# A nanobody against a Bacteroidota TPM domain-containing protein

Target sequence: MKASTFFTPEQQETIIRAIAEAEHATSGEIRVHIETSCKVNVLDEAAWLFRKVGMHKTADRNGVLIYLALKERNFAIIGDSGINAVVPPGFWDAIRDHMQQKFSEGLYADGLADGVRMAGEKLREHFPRSKDDVNELTDAISFDNNETGS

Starting nanobody: EVQLVESGGGLVQPGGSLRLSCAASGRTFRIYLMAWYRQAPGKGRELVAGIFSSGSTYYADSVKGRFTISRDNAKNTLYLQMNSLRPEDTAVYYCAATEMAVAANSLNAPGLYDYWGQGTLVTVSS

Folding the sequences together gives this model.
């Protein structure tokens, strides 16, 4: 089953809404990438994707990427150096553990949305959106495409 | 920017020990994860051990129980204590660091690291 059809429209909307709500309050960028299968190390692929799409180029180094490979049930969370400098110890581990628990219950959309919300709270707190900011990302969820490589 | 310089490599007999050091300089307070990688002749780089800014550690299965990673924050120095060395441990050992925070099921991800040292050679001769 393709990643783009694994989630119902309602589940996709849940994830999209979480991203939109988080990004509305912050100058930071949050992206969720969902791959049908990743037969190589997901963290290595997530790091490559993070750089390829320019998430490291925010002025405050405050991008967050959540990467999920459905078949292998592997995932990675990447937070850039700006957000990492302001979060408490164990913050990323807490997000990982929460998402892992939801995924073990089959609640993938809720787990992704919760991970987005947890990151978004710190982004809002430390990198508030100015009223002149415009969200530059048009698609906050991405799936398998020609740009992800083999 | 962070600069990393490894030292402590050398020739040792099987069963011996070495301690590698990695001196870090620059904006080291932003480092989230440091790691040792190694590269044997004709092979790719592979993770040996990692240490998070929190102090939590991770080891490759092939070195677990024999190698210990540690960091002295006062000296900005990363260490790898290697005991019970085997000929298979022969490699150039690299220190690596990243400012990006990560949480994942696996940490063997050389593409994650922005900063790398020049390497130190460890030879375990049979």
């Amino acid at each position: 089953m393709k990643a783009s059809t694994f989630f119902t429209p309602e589940q996709q909307e849940t994830i999209i809404r979480a991203i939109a709500e988080a990004e509305h309050a912050t100058s930071g960028e949050i992206r969720v990438h969902i791959e049908t299968s990743c037969k190589v190390n997901v963290l290595d692929e997530a790091a490559w994707l993070f750089r390829k799409v320019g998430m490291h180029k925010t002025a405050d180094r405050n991008g967050v990427l959540i990467y999920l490979a459905l078949k292998e049930r592997n995932f990675a969370i990447i937070g850039d150096s700006g957000i990492n400098a302001v979060v408490p110890p164990g913050f990323w581990d807490a997000i990982r553990d929460h998402m892992q628990q939801k995924f073990s219950e089959g609640l993938y959309a809720d787990g992704l949305a919760d991970g987005v919300r947890m990151a978004g709270e710190k982004l809002r707190e430390h990198f508030p959106r100015s009223k002149d900011d415009v969200n530059e990302l048009t698609d906050a969820i991405s799936f398998d495409n020609n740009e992800t490589g083999s | 920017e962070v600069q990393l310089v490894e030292s402590g490599g050398g020739l040792v007999q099987p069963g011996g020990s070495l301690r590698l050091s990695c001196a870090a300089s620059g904006r080291t307070f932003r480092i989230y994860l440091m790691a040792w990688y190694r590269q044997a002749p004709g092979k790719g780089r592979e993770l040996v051990a990692g240490i998070f800014s929190s102090g939590s550690t991770y080891y490759a299965d092939s070195v677990k129980g024999r190698f210990t990673i540690s960091r002295d924050n006062a000296k900005n120095t990363l260490y790898l204590q290697m005991n019970s060395l085997r000929p298979e441990d022969t490699a150039v050992y690299y220190c690596a660091a990243t400012e990006m925070a990560v949480a994942a099921n696996s940490l063997n991800a050389p593409g994650l690291y922005d900063y790398w040292g020049q390497g130190t050679l460890v030879t375990v001769s049979s």

The site combines target strand residues N74 to G79 with helical residues including L43, D44, R51 and W92. The nanobody meets it mainly through CDR3, where every replacement below lies. Numbering is sequential along each chain and follows no antibody scheme.

All structures and binding effects here are predictions, not experimental findings. Each variant is compared with its parent, the best design so far.

## CDR3 across the helices and strands

Q: Evaluate L112E: is it predicted to be a better binder, a worse binder, or equivalent?

A: A far worse binder. In the parent, the L112 backbone hydrogen-bonds to target R51. The variant cannot be placed reliably, so its contacts are unknown. Glutamate may be unsuitable because it puts a negative charge near the target's nonpolar L43 and acidic D44.

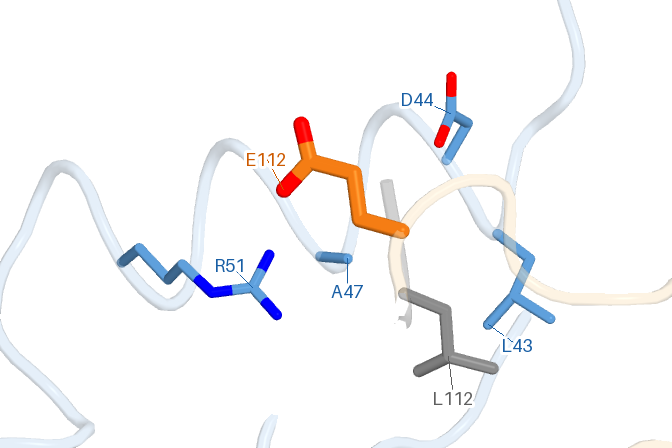
L112E laid onto the parent's pose, with the old side chain gray, the new one orange, and target L43, D44, A47 and R51 blue. Dashes in these pictures mark polar contacts in a single prediction; the text goes by what most predictions agree on, which may be fewer bonds.

Q: Does the A104I variant show enhanced predicted affinity over the parent?

A: No, greatly diminished. A104 rests against target L43 and A76, while the isoleucine variant has no dependable pose. A side chain that branches next to the backbone may fit poorly here.

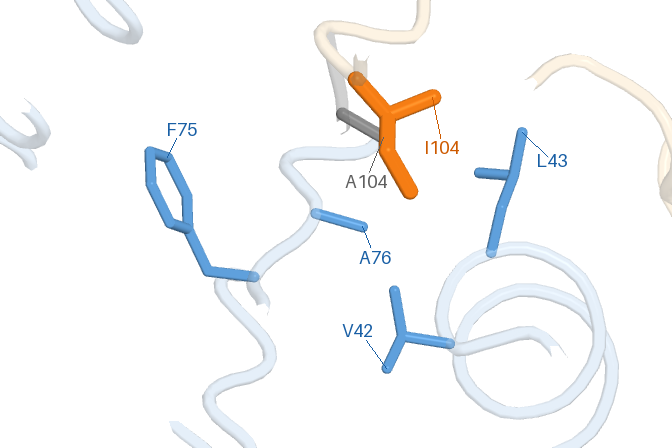
A104I beside target V42, L43, F75 and A76.

Q: Evaluate the effect of P110L on predicted affinity for the target.

A: Affinity decreases. P110 only grazes target D44, and the variant's placement is uncertain. Contacts explain little, though proline's rigid ring may help shape the loop.

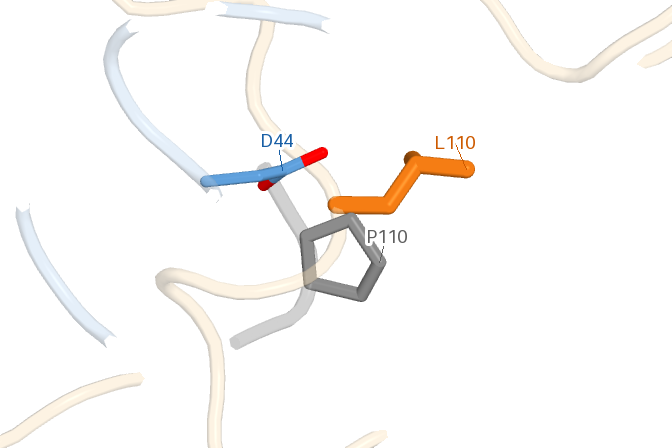
P110L beside target D44.

Q: Evaluate M100L: a better, worse or equivalent binder in the model?

A: A better binder. Leucine keeps methionine's contacts with target F50 and I78 and also meets D80. Its less flexible hydrophobic side chain plausibly fits this patch more snugly. M100L is carried forward.

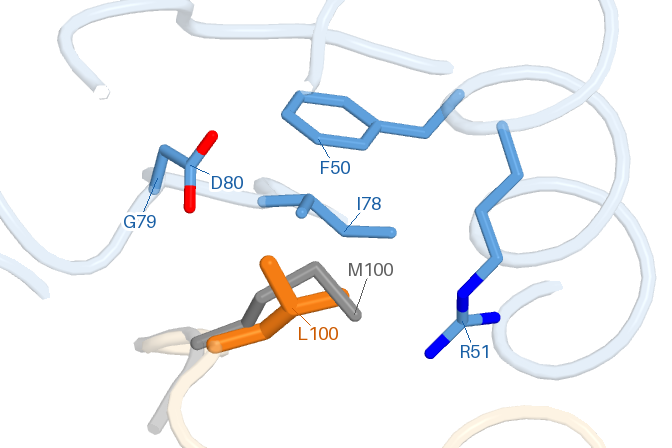
M100L with target F50, I78 and D80.

Q: Is A104Q+S106V expected to bind more tightly than the parent?

A: No, far more weakly. Q104 retains alanine's contact with target A76 but loses L43. Position 106 only brushes target N41 and L43, whether serine or valine. The lost hydrophobic contact may matter, but the effects of the two replacements cannot be separated.

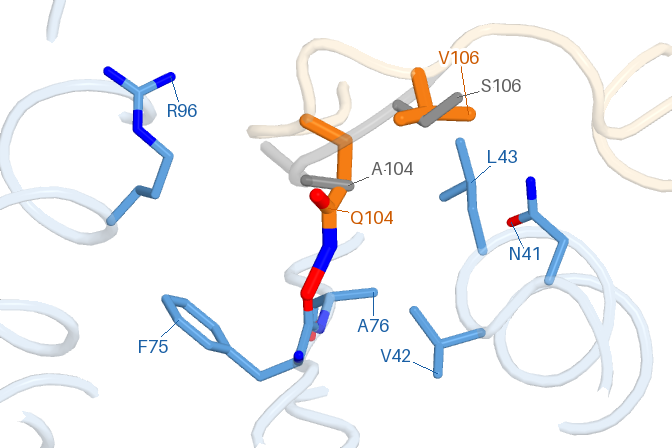
A104Q+S106V with target N41, L43, F75 and A76.

Q: How does A103F affect computed affinity?

A: Affinity decreases. A103 makes a backbone-to-backbone hydrogen bond with target I77 and nestles against I77, W92 and R96. Phenylalanine preserves these interactions except the packing against I77, suggesting that its ring sits less comfortably beside the strand.

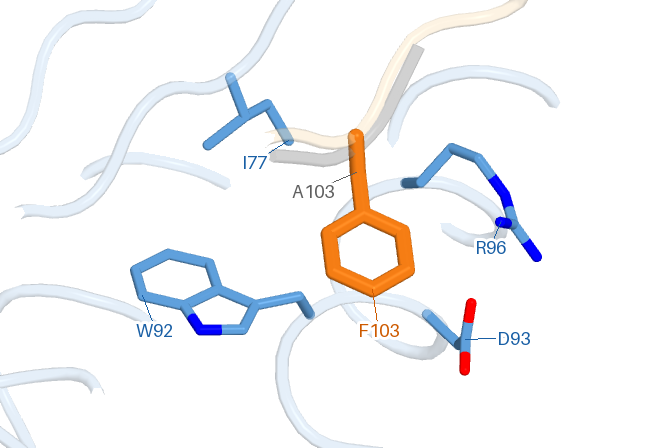
A103F with target I77, W92, D93 and R96.

## The flanks of CDR3 and the target's arginines

Q: Evaluate E99D: is the predicted binder better, worse or equivalent?

A: About equivalent. Either acid forms a salt bridge with target R61. The shorter aspartate adds contact with target S81 but lies near the like charge of D80, and these effects may offset each other. The parent keeps E99.

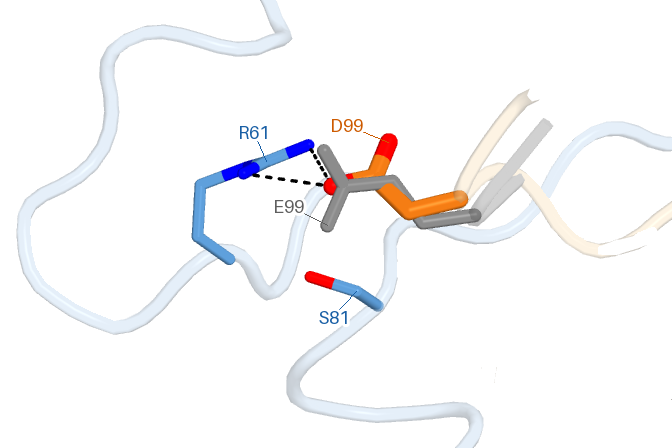
E99D with target R61 and S81.

Q: Does L112V enhance predicted affinity over the parent?

A: No, it is comparable. Like leucine, valine touches target L43 and hydrogen-bonds through its backbone to R51, so a smaller nonpolar residue seems adequate. Elsewhere, binder N105 gains hydrogen bonds to the backbone of target R73 and F75 and leans on F75, without a net benefit. L112 stays.

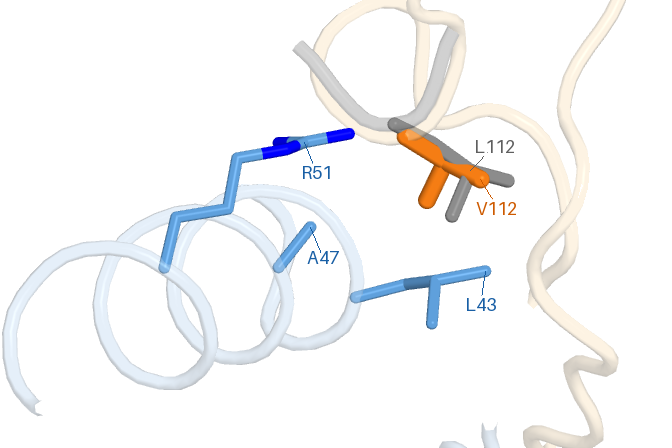
L112V with target L43, A47 and R51.

## The strand edge beside target W92

Q: Evaluate the effect of A101P on modelled affinity.

A: Affinity decreases sharply. The A101 backbone hydrogen-bonds to that of target G79, and the residue lies against G79, N84 and W92. No reliable pose emerges for the variant. Proline lacks an amide hydrogen and restricts the backbone, either of which could disrupt this pairing.

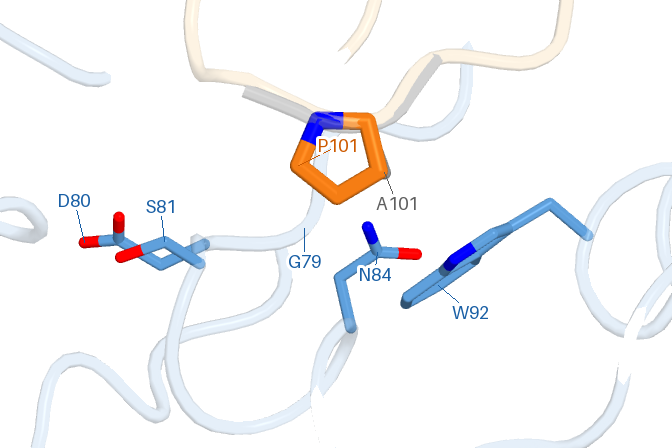
A101P with target G79, N84 and W92.

Q: Evaluate A103H: better, worse or equivalent in predicted binding?

A: Worse. Histidine keeps the backbone bond to target I77 and the contacts with W92 and R96, and it adds a hydrogen bond to D93. Like phenylalanine, however, it loses alanine's packing against I77. A close fit at the strand appears to be worth more than the added polar contact.

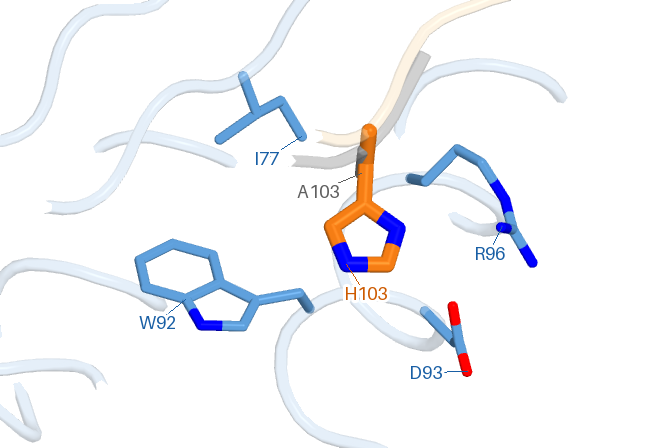
A103H with target I77, W92, D93 and R96.

## The target helix from L43 to R51

Q: Does the G111R variant show higher computed affinity than the parent?

A: Yes, much higher. Glycine offers only backbone hydrogen bonds, to target D44 and R51. Arginine keeps them, lies against target D44 and W48, and forms salt bridges with D44 and E45. Its long, positive side chain seems well matched to this acidic stretch of helix. G111R joins M100L in the parent.

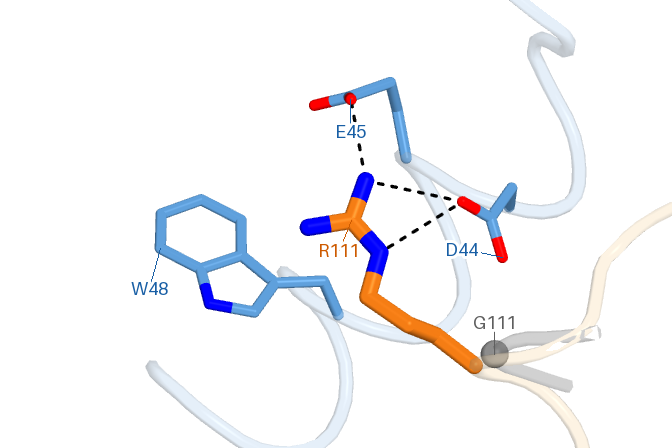
G111R with target D44, E45 and W48.

Q: What does A109V+D114L do to predicted affinity?

A: Affinity falls steeply. V109 keeps alanine's contacts with target L43 and D44 and adds N41. Leucine at 114 gives up the salt bridge to target R51 and scarcely reaches it, while binder R111 and L112 also lose their backbone bonds to that arginine. Losing this network is a plausible cause, but A109V may contribute too.

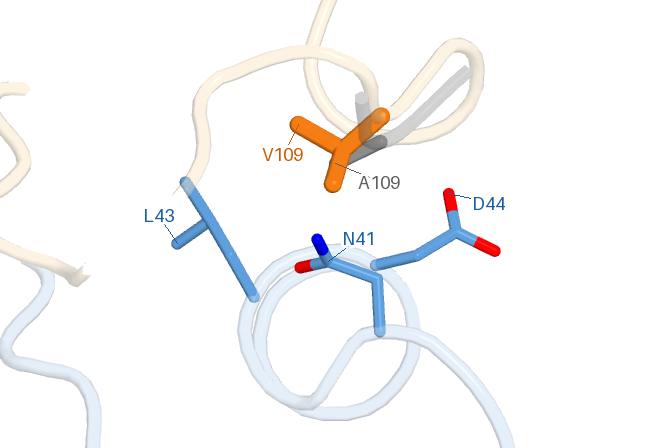
The A109V replacement with target N41, L43 and D44.

Q: Evaluate V102L: is it modelled as a better, worse or equivalent binder?

A: A far worse binder. Both residues contact target L43, but with leucine the neighboring binder A103 loses contact with target R96. The longer side chain may displace the segment that pairs with the strand, although the visible change is small for so large an effect.

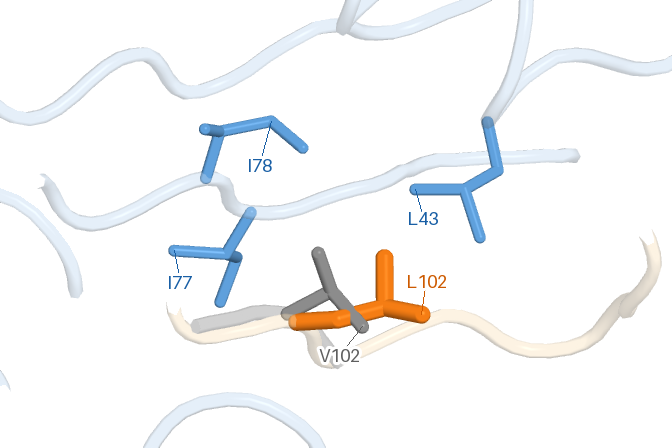
V102L with target L43, I77 and I78.

Q: Is affinity predicted to be enhanced in the A109T variant?

A: No, greatly diminished. Threonine meets target L43 and D44 as alanine does, and binder A101 gains contact with target G79, so the contacts do not explain the drop. Both variants with a branched residue at 109 fare badly, which hints at limited room.

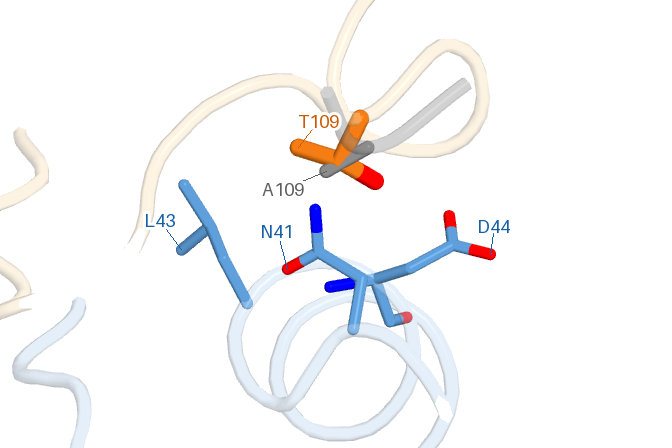
A109T with target N41, L43 and D44.

## The strand face and its surroundings

Q: Evaluate the effect of A104W on expected affinity.

A: Affinity decreases. Tryptophan loses alanine's contacts with target L43 and A76 and only skims R96. The fused rings apparently cannot settle where the methyl group sits.

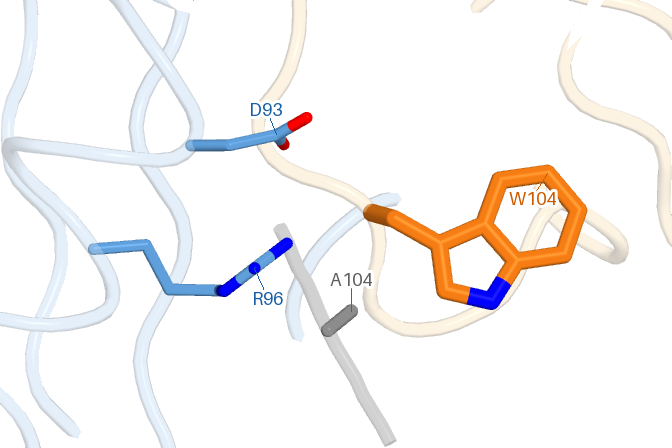
A104W with target D93 and R96, the parent laid onto the variant's pose.

Q: Evaluate A104Y: a better, worse or equivalent binder by prediction?

A: Roughly equivalent. Tyrosine keeps contact with target L43 and A76, extends to V42, N74 and F75, and hydrogen-bonds to N74. Size alone therefore cannot explain the other results at 104, and shape probably matters. The extra contacts bring no clear gain, so A104 stays.

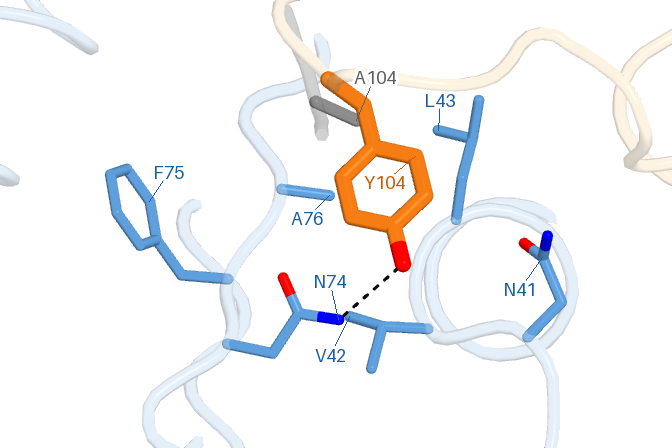
A104Y with target V42, L43, N74, F75 and A76.

Q: Does L100V+P110I improve on the parent's modelled affinity?

A: No, it is much diminished. The shorter valine still meets target I78 and D80 but no longer reaches F50. I110 makes a backbone hydrogen bond to target D44, which proline only grazes. Lost aromatic contact and lost loop rigidity could each contribute, and this pair does not distinguish them.

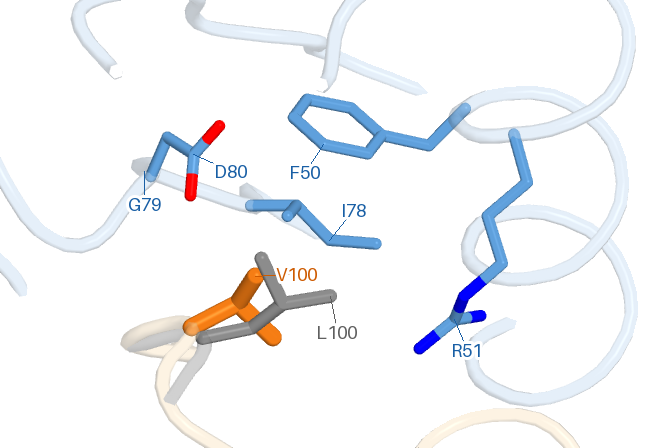
The L100V replacement with target F50, I78 and D80.

Q: Evaluate the effect of N105F+S106D on predicted affinity.

A: Affinity increases. In the parent, N105 makes only glancing contact with target N74, R96 and Q100, whereas phenylalanine settles against target F75, R96 and Q100. D106 hydrogen-bonds to target N41 as serine does and adds a backbone bond to it. Broader packing, firmer hydrogen bonding or both could explain the gain. Both replacements are carried forward.

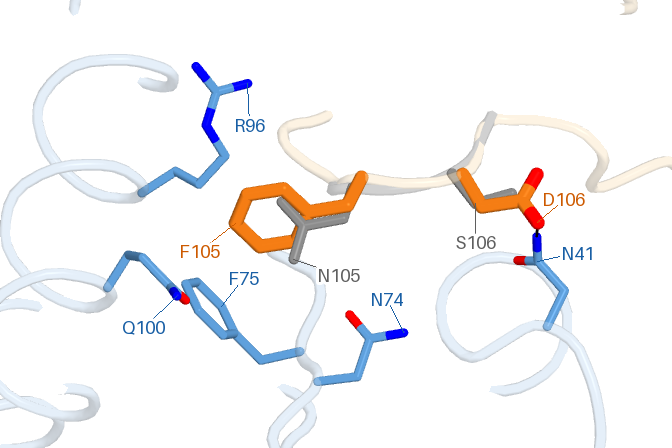
N105F+S106D with target N41, N74, F75, R96 and Q100.

## The whole interface

The best design in the series is M100L+N105F+S106D+G111R, which is predicted to bind far better than the start and has a confidently modelled interface.

Its sequence: EVQLVESGGGLVQPGGSLRLSCAASGRTFRIYLMAWYRQAPGKGRELVAGIFSSGSTYYADSVKGRFTISRDNAKNTLYLQMNSLRPEDTAVYYCAATELAVAAFDLNAPRLYDYWGQGTLVTVSS

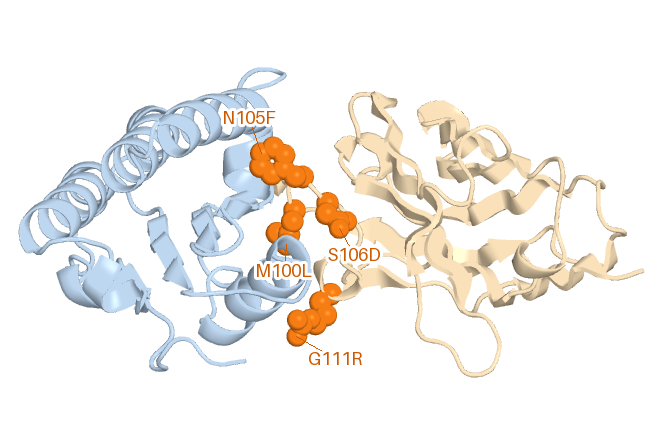
The final complex, with the target pale blue, the binder pale orange, and side chains that differ from the start as orange spheres.

Along the strand, the predictions favor a compact A101, V102 and A103 segment whose backbone pairs with target G79 and I77. Leucine is preferred at binder position 100, where it reaches target F50 and I78. Alanine suffices at 104, with tyrosine tolerated. An aromatic F105 and a hydrogen-bonding D106 are favored as a pair.

Along the helix, they favor a small A109, arginine at 111 facing target D44 and E45, and nonpolar leucine or valine at 112. Acidic side chains at binder positions 99 and 114 complement target R61 and R51, respectively.

They disfavor proline at 101, leucine at 102, aromatic rings at 103, isoleucine or tryptophan at 104, threonine at 109, leucine in place of P110, and glutamate at 112. Shortening L100 and removing the charge of D114 also look unfavorable, though that evidence comes only from paired replacements.